# Mutating a minibinder against a gamma-butyrobetaine hydroxylase-like domain

The target is a gamma-butyrobetaine hydroxylase-like N-terminal domain-containing protein from Nitrobacteraceae.

Target sequence: MSVAPSKLARIDVAPARIGVSADLDALELVLDHGEQLRLPAGALRAACRCAFCVRARIDGVFPERFDGLAITGVAPIGGYAVNLAFSDGHNRGIYPWSLLRALGDE

Starting binder sequence: GPPKKGEKVTVENLEEAFEPALEYDDPDEMDDKIKEAFEKILEDFPEQAEEIGKNFIEAQERITRRWAKIQEAKG

Computed backbone of the complex, before any changes:
């Protein structure tokens, strides 16, 4: 007898829900199993690895912290990452879901 | 070279897929080329998406540091 198992749901690497907090100061994720993660805008901005940010780190001028930042945009990248835009005009960061989860484990 | 169909997507072949971005002096264009290559790889290897996202973090850092060195050498 051939079992016709329910199609195994592909584990979605994307969070079940992603959005910006009401104060615009954090990215909020709802993960599998209902866990919630709140990532402050400053921590997200500090994790950016775009060309400008890498150069600033090499030059020793990358800020140690980012205060008063708002998240002004969230755009999906291929269903497995997001681009984030911030109130300081910075908008080049690419954040795979694995980076977002790693930031939340801190 | 860039990853081919049927291959595992590694830090190394992701970095190689990003190498055309090194030809751009403008950091905006350099970043755009990395984003374009990343999107195409996600489209071409959807079954590896979680690992691609993990490996992207290191690959982007590697290629961007190479880019920064190239820019430093330009007078």
């Amino acid at each position: 007898m051939s079992v016709a198992p329910s199609k195994l749901a592909r584990i979605d690497v994307a969070p079940a829900r992603i959005g910006v907090s009401a104060d615009l100061d954090a990215l909020e994720l709802v993960l599998d199993h209902g866990e919630q993660l709140r990532l402050p805008a400053g921590a997200l901005r500090a994790a950016c690895r775009c060309a400008f940010c890498v150069r600033a780190r090499i030059d020793g001028v990358f800020p140690e912290r980012f205060d008063g930042l708002a998240i002004t945009g969230v755009a999906p990248i291929g269903g497995y990452a997001v681009n984030l835009a911030f109130s300081d005009g910075h908008n080049r960061g690419i954040y795979p879901w694995s980076l977002l989860r790693a930031l939340g484990d801190e | 070279g860039p990853p081919k169909k049927g291959e595992k997507v590694t830090v190394e072949n992701l970095e190689e897929a990003f190498e055309p971005a090194l030809e751009y002096d403008d950091p905006d264009e350099m970043d755009d080329k990395i984003k374009e290559a990343f999107e195409k790889i996600l489209e071409d290897f959807p079954e590896q998406a979680e690992e691609i996202g993990k490996n992207f973090i290191e690959a982007q850092e590697r290629i961007t540091r190479r880019w920064a060195k190239i820019q430093e050498a330009k007078g």

All structures and binding effects described here were computed, not measured.

## Trial 1: Ile57 to Tyr

Changing binder Ile57 to Tyr left predicted binding about the same. In helix 3, the isoleucine rested against target Leu99. Tyrosine kept that contact and reached target Ala47 and Arg49, forming backbone hydrogen bonds with both. The cost of taking polar groups out of water may have offset these additions. The starting design remained the running best.

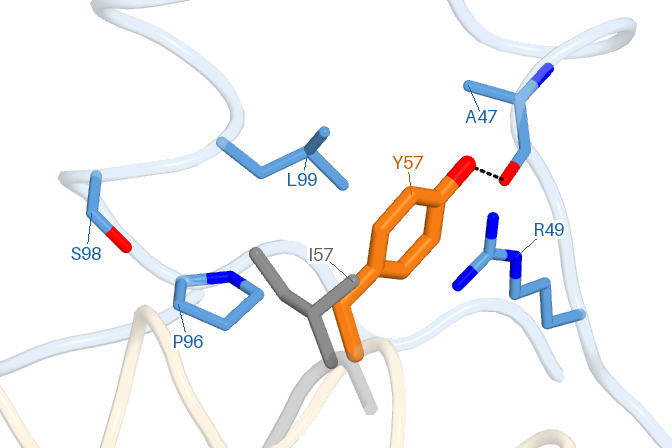
Binder Ile57 (gray) and its replacement Tyr (orange), with target Ala47, Arg49 and Leu99 among the residues in blue. The close-ups each come from a single predicted structure, whose polar contacts are dashed; only those that persist from model to model count as bonds in the text.

## Trial 2: Lys35, Glu50, Lys54 and Thr64

Lys35 to Ile, Glu50 to Asp, Lys54 to Asn and Thr64 to Ile together had a strongly negative predicted effect. Lys35, in helix 2, had lain against target Ile77 and Ile94. In helix 3, Glu50 had touched target Val13, Lys54 had a backbone hydrogen bond with target Ser98, and Thr64 met target Ala51 and Val54. The variant could not be docked reliably, so no single mutation can be blamed. All were dropped.

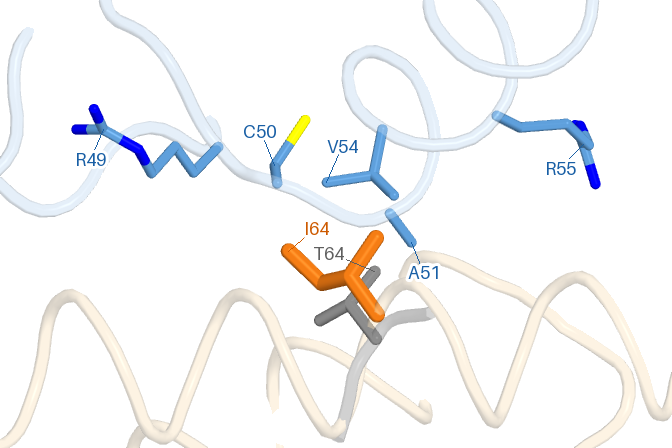
Thr64 to Ile near target Ala51 and Val54, with the variant laid onto the earlier pose.

## Trial 3: Lys33 to Ala

With Lys33 changed to Ala, the binder was predicted to bind more tightly. Neither side chain made lasting contact with the target, so the interface offers no direct explanation. Alanine favors helices and may have steadied helix 2. This variant became the running best.

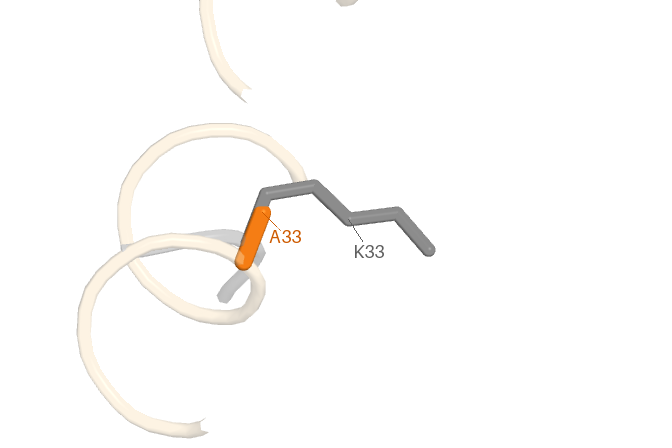
Lys33 to Ala, with no target residue close enough to be drawn.

## Trial 4: Gln60 to Thr

The predicted effect of Gln60 to Thr was strongly negative. From helix 3, the glutamine lay against target Arg49 and hydrogen-bonded to its backbone. Threonine is shorter and probably could not span that gap, although the variant's placement was too uncertain to tell. Gln60 stayed.

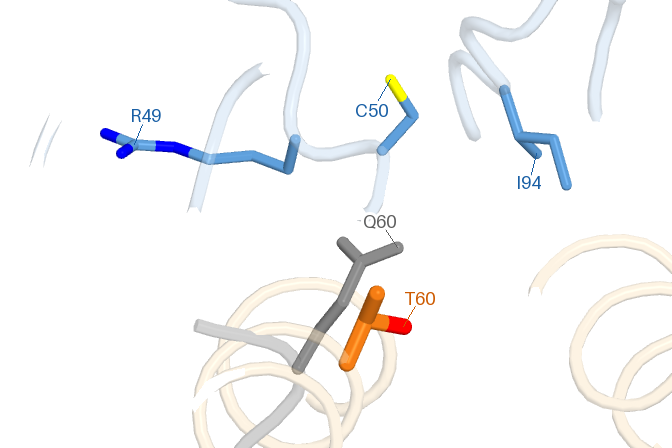
Gln60 to Thr near target Arg49, Cys50 and Ile94.

## Trial 5: Phe38 to Ser

Replacing Phe38 with Ser gave a design predicted to bind far more weakly. The ring had extended from helix 2 onto target Ile77, Ala81 and Ile94, a nonpolar patch on the strands. Serine instead touched and hydrogen-bonded to target Tyr80, which lost its contact with binder Ala49. A small polar group was evidently a poor trade for a buried ring, and Phe38 was retained.

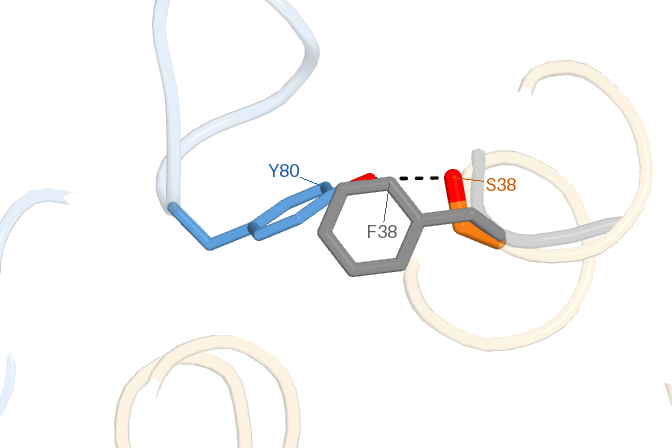
Phe38 to Ser beside target Tyr80, with the old binder laid onto the new pose.

## Trial 6: Thr64 to Arg

Thr64 to Arg was predicted to weaken binding greatly. Threonine had sat against target Ala51 and Val54. Arginine kept Val54, gave up Ala51, and reached target Cys50 and Arg49, hydrogen-bonding to the latter's backbone. A long, positive side chain may be ill suited to a nonpolar spot beside another arginine. The mutation was discarded.

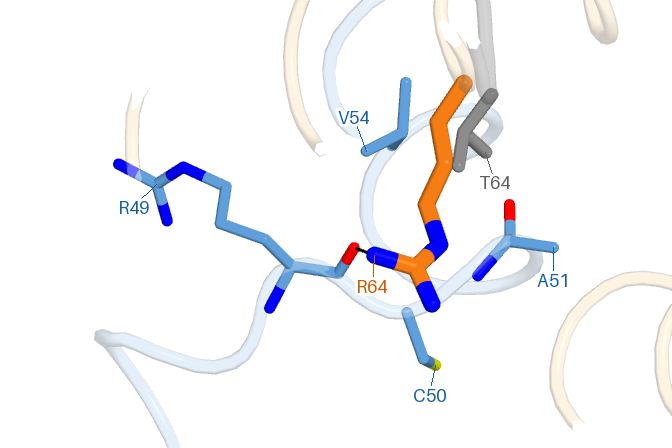
Thr64 to Arg among target Arg49, Cys50, Ala51 and Val54.

## Trial 7: Asp31, Lys35, Ala37 and Gly53

A variant combining Asp31 to Gln, Lys35 to Glu, Ala37 to Lys and Gly53 to Ala was predicted to bind much more weakly. Asp31, in helix 2, had nestled against target Cys50, Ala51 and Arg92, with a hydrogen bond to the Ala51 backbone. Lys35 had covered target Ile77 and Ile94, Gly53 had grazed target Pro96 and Ser98, and Ala37 had no regular partner. No dependable binding arrangement emerged to separate their effects, and none was kept.

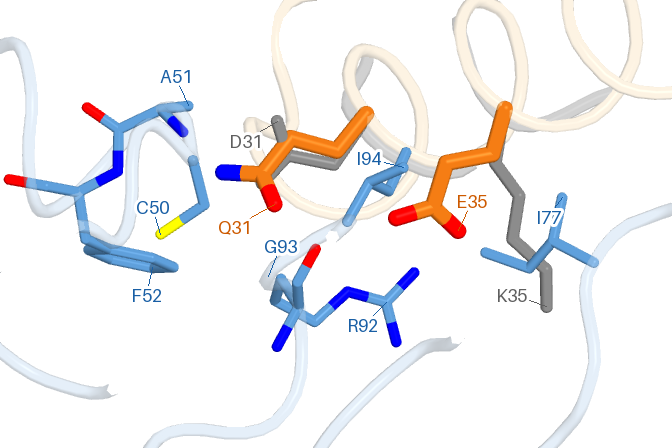
Asp31 to Gln and Lys35 to Glu near target Ala51, Ile77, Arg92 and Ile94, with the variant laid onto the earlier pose.

## Trial 8: Leu42 to Phe

For Leu42 to Phe, the predicted effect was sharply negative. Both side chains leaned from helix 2 onto target Tyr80, but with the new ring present, binder Phe38 lost touch with target Ile77. The extra bulk may have disturbed the neighboring nonpolar fit. Leucine remained.

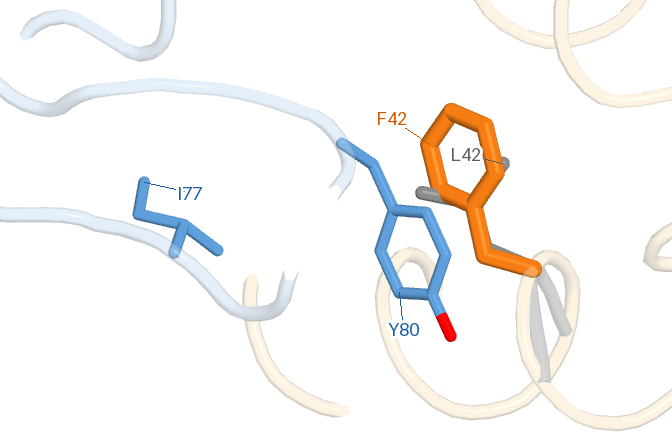
Leu42 to Phe near target Ile77 and Tyr80.

## Trial 9: Phe38 to Met

The binder was predicted to bind far more weakly when Phe38 became Met. Methionine met target Tyr80 in place of Ile77, Ala81 and Ile94. Binder Glu39 also came away from target Ile77, and binder Ala49 from Tyr80. Together with the serine result, this suggests that the patch needs the ring's broad, rigid shape as well as its nonpolar character. The running best was unchanged.

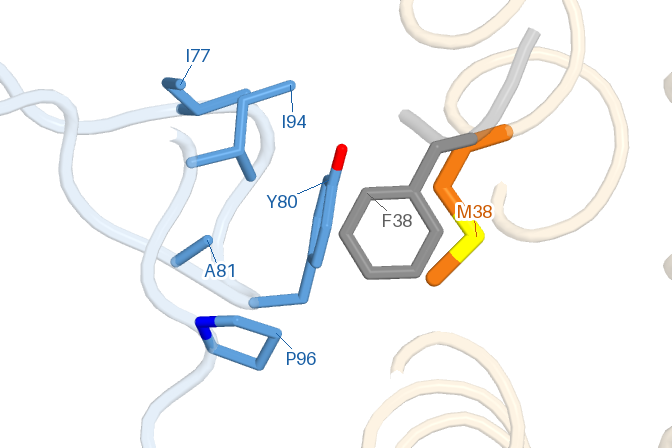
Phe38 to Met near target Ile77, Tyr80, Ala81 and Ile94.

## Trial 10: Thr64 to Ile

On its own, Thr64 to Ile had a positive predicted effect. Isoleucine preserved the contacts with target Ala51 and Val54 and added Cys50, although binder Trp67 left Ala51. It branches like threonine but has no hydroxyl, which probably suits this nonpolar surface. The same mutation had been part of trial 2, showing how a group can conceal a useful change. It joined Ala33 in the running best.

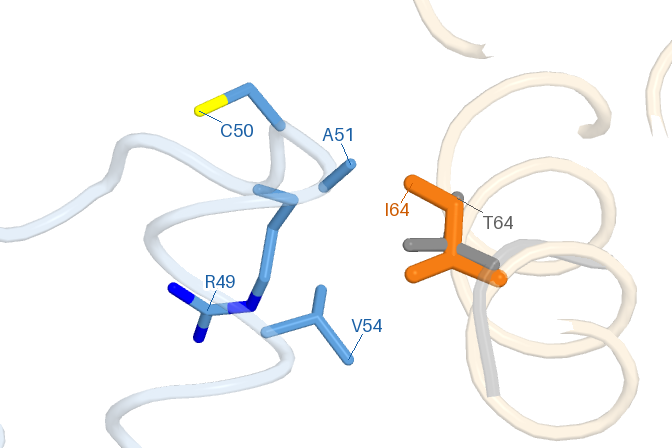
Thr64 to Ile beside target Cys50, Ala51 and Val54.

## Trial 11: Glu39 to His

Mutating Glu39 to His was predicted to make binding much weaker. The glutamate, in helix 2, had rested on target Ile77, which histidine only brushed. Binder Lys35 and Phe38 also lost Ile77, and binder Asp31 lost target Cys50. Lys35 gained a hydrogen bond to the backbone of target Arg92 but sat near its positive charge. Uncovering Ile77 may have been the main cost. Glu39 was kept.

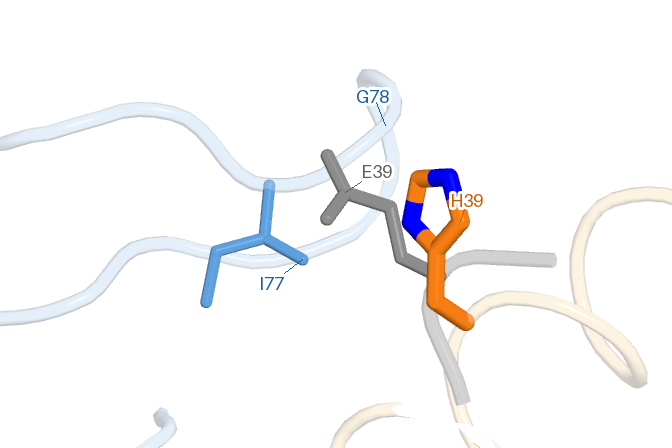
Glu39 to His near target Ile77 and Gly78.

## Trial 12: Met30, Asp31, Phe38 and Gln60

Met30 to Ile, Asp31 to Glu, Phe38 to Leu and Gln60 to Glu jointly had a large negative predicted effect. Met30 had only skimmed target Ala51, but Asp31 had bonded to the Ala51 backbone and formed a salt bridge with target Arg92. Phe38 had covered the nonpolar strand patch, and Gln60 had adjoined target Arg49. Even these chemically similar replacements left the binding position unresolved. Their individual effects are unknown, and the set was dropped.

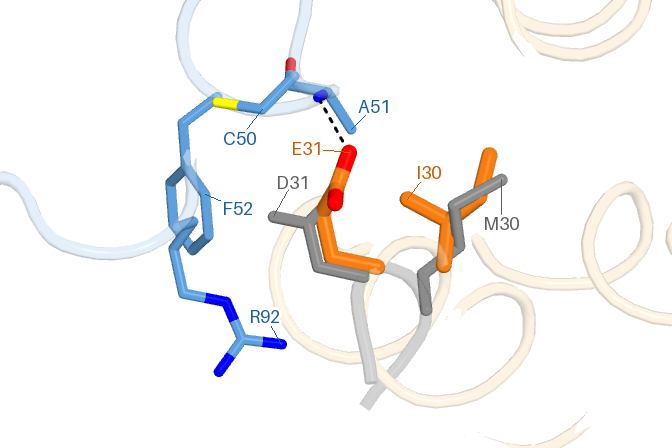
Asp31 to Glu and Met30 to Ile near target Cys50, Ala51, Phe52 and Arg92.

## Trial 13: Ile64 to Phe

With Phe in place of Ile64, the design was predicted to bind far more weakly. The ring retained target Cys50, Ala51 and Val54 and added Arg49, while binder Asp28 lost its backbone hydrogen bond with target Arg92. Like arginine earlier, phenylalanine may be too large to let the binder seat well. Ile64 stayed.

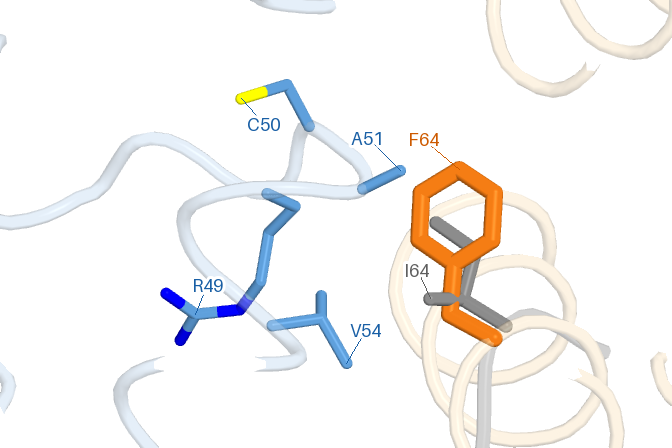
Ile64 to Phe among target Arg49, Cys50, Ala51 and Val54.

## Trial 14: Gly53 to Asp

Gly53 to Asp produced a steep fall in predicted binding. The glycine, in helix 3, had been in glancing contact with target Pro96 and Ser98. The variant found no convincing position on the target, perhaps because this close approach leaves little room for a charged side chain. Glycine was retained.

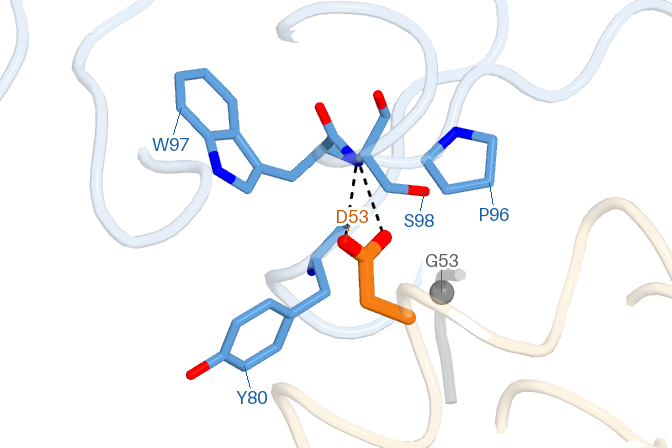
Gly53 to Asp near target Tyr80, Pro96, Trp97 and Ser98.

## Trial 15: Phe56 to Val

The Phe56 to Val variant was predicted to bind much more weakly. The ring had reached from helix 3 to target Ile94 and Pro96. Valine is shorter and less comfortable in a helix, and it probably left that nonpolar surface exposed, though the modelled complex was too uncertain to show this. The mutation was not carried forward.

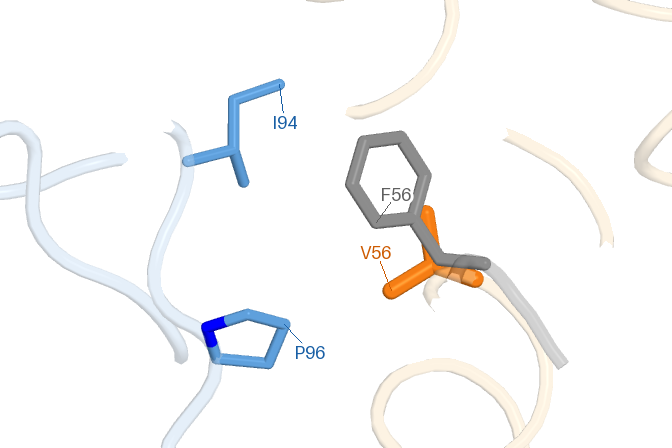
Phe56 to Val near target Ile94 and Pro96.

## Trial 16: Pro27 to Gly

The predicted effect of Pro27 to Gly was roughly neutral. Early in helix 2, proline had pressed against target Phe52, whereas glycine only grazed target Ala51. Binder Asp28 gained contact with target Arg92, and binder Trp67 returned to Ala51, possibly making up the loss. The running best kept its proline.

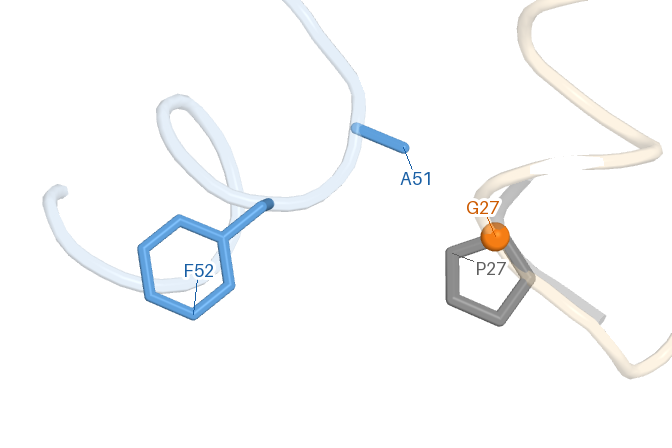
Pro27 to Gly near target Ala51 and Phe52.

## Trial 17: Pro27, Glu36, Glu50 and Glu72

With Pro27 to Ile, Glu36 to Ala, Glu50 to Pro and Glu72 to Asp, the binder was predicted to bind more tightly. Ile27 kept proline's contact with target Phe52 and extended to Ala51 and Arg55. None of the replaced glutamates had a consistent partner in the running best. Ala36 still had none, but in helix 3, Pro50 now met target Asp12 and Tyr80, and Asp72 formed a salt bridge with target Arg55.

Elsewhere, binder Met30 settled onto target Ala51 and binder Ile57 onto target Pro96. Binder Asp28 lost its salt bridge with target Arg92, Asp31 its contact with target Cys50, and Lys35 its contact with target Ile77. Broader coverage at the interface's edges may explain the gain, but no single mutation can be credited. All four entered the running best.

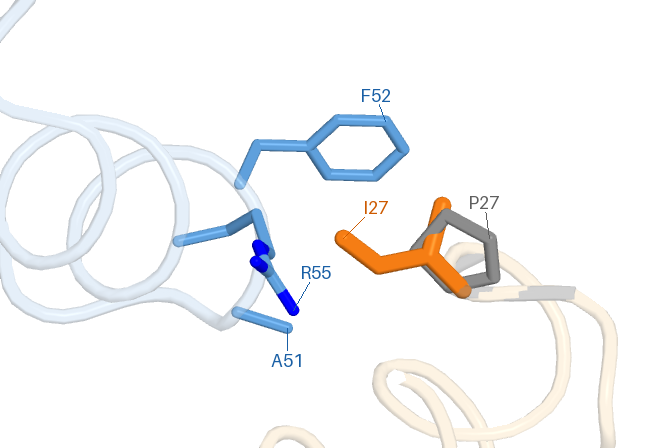
Pro27 to Ile near target Ala51, Phe52 and Arg55, with the old binder laid onto the new pose.

## Trial 18: Glu61 to Asp

Shortening Glu61 to Asp made little difference to predicted binding. Both side chains formed a salt bridge from helix 3 to target Arg49, whose flexibility may accommodate either length. The running best kept Glu61.

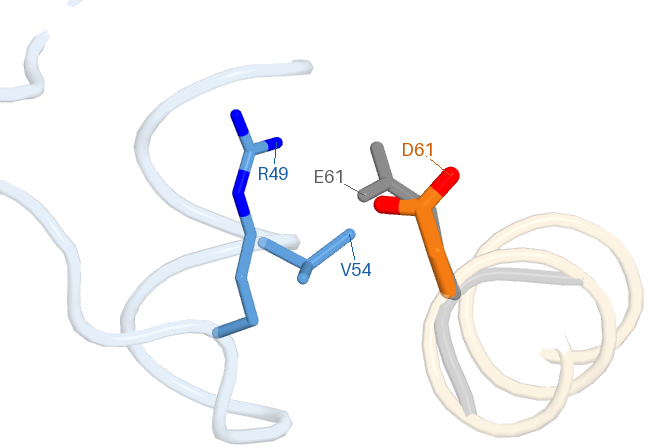
Glu61 to Asp near target Arg49 and Val54.

## The final design and what the target favors

The best design overall came from trial 17. It carried Ile27, Ala33, Ala36, Pro50, Ile64 and Asp72, had a confidently modelled interface, and was predicted to bind far more tightly than the starting binder.

Final binder sequence: GPPKKGEKVTVENLEEAFEPALEYDDIDEMDDAIKAAFEKILEDFPEQAPEIGKNFIEAQERIIRRWAKIQDAKG

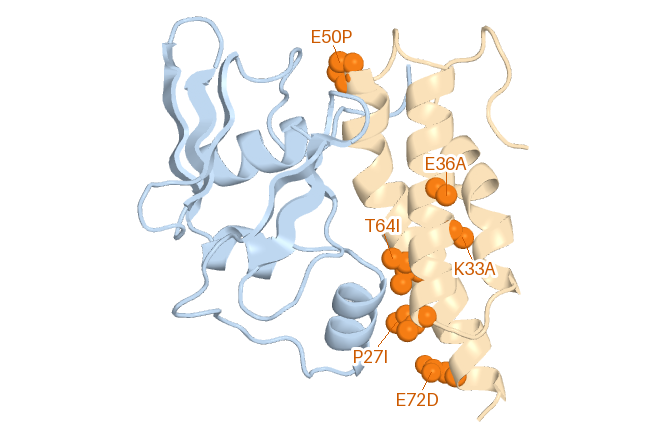
The final complex, with the target in pale blue, the binder in pale orange and the side chains that differ from the start as orange spheres.

The predictions favor a closely fitted nonpolar center. That means phenylalanine at binder position 38, over target Ile77 and Ile94, and again at 56, against Ile94. Position 64 does best with a medium-sized, branched, nonpolar side chain against target Ala51 and Val54. Leu42, Glu39 and Gly53 are worth preserving around this center.

Around the rim, the models favor Gln60 reaching the backbone of target Arg49, with acidic residues facing the target's arginines: Asp31 and Asp32 at Arg92, Glu or Asp at 61 opposite Arg49, and Asp72 at Arg55. Ala33 helps without touching the target. Ile27, Ala36, Pro50 and Asp72 are supported only as a group, while positions 27, 57 and 61 each tolerate some variation.

The predictions argue against giving up the ring at 38 or 56, enlarging 42, going as large as Arg or Phe at 64, shortening 60, or placing Asp at 53 or His at 39. They favor side chains that fit while leaving neighboring contacts intact, since a new hydrogen bond or a larger ring did not by itself improve predicted binding.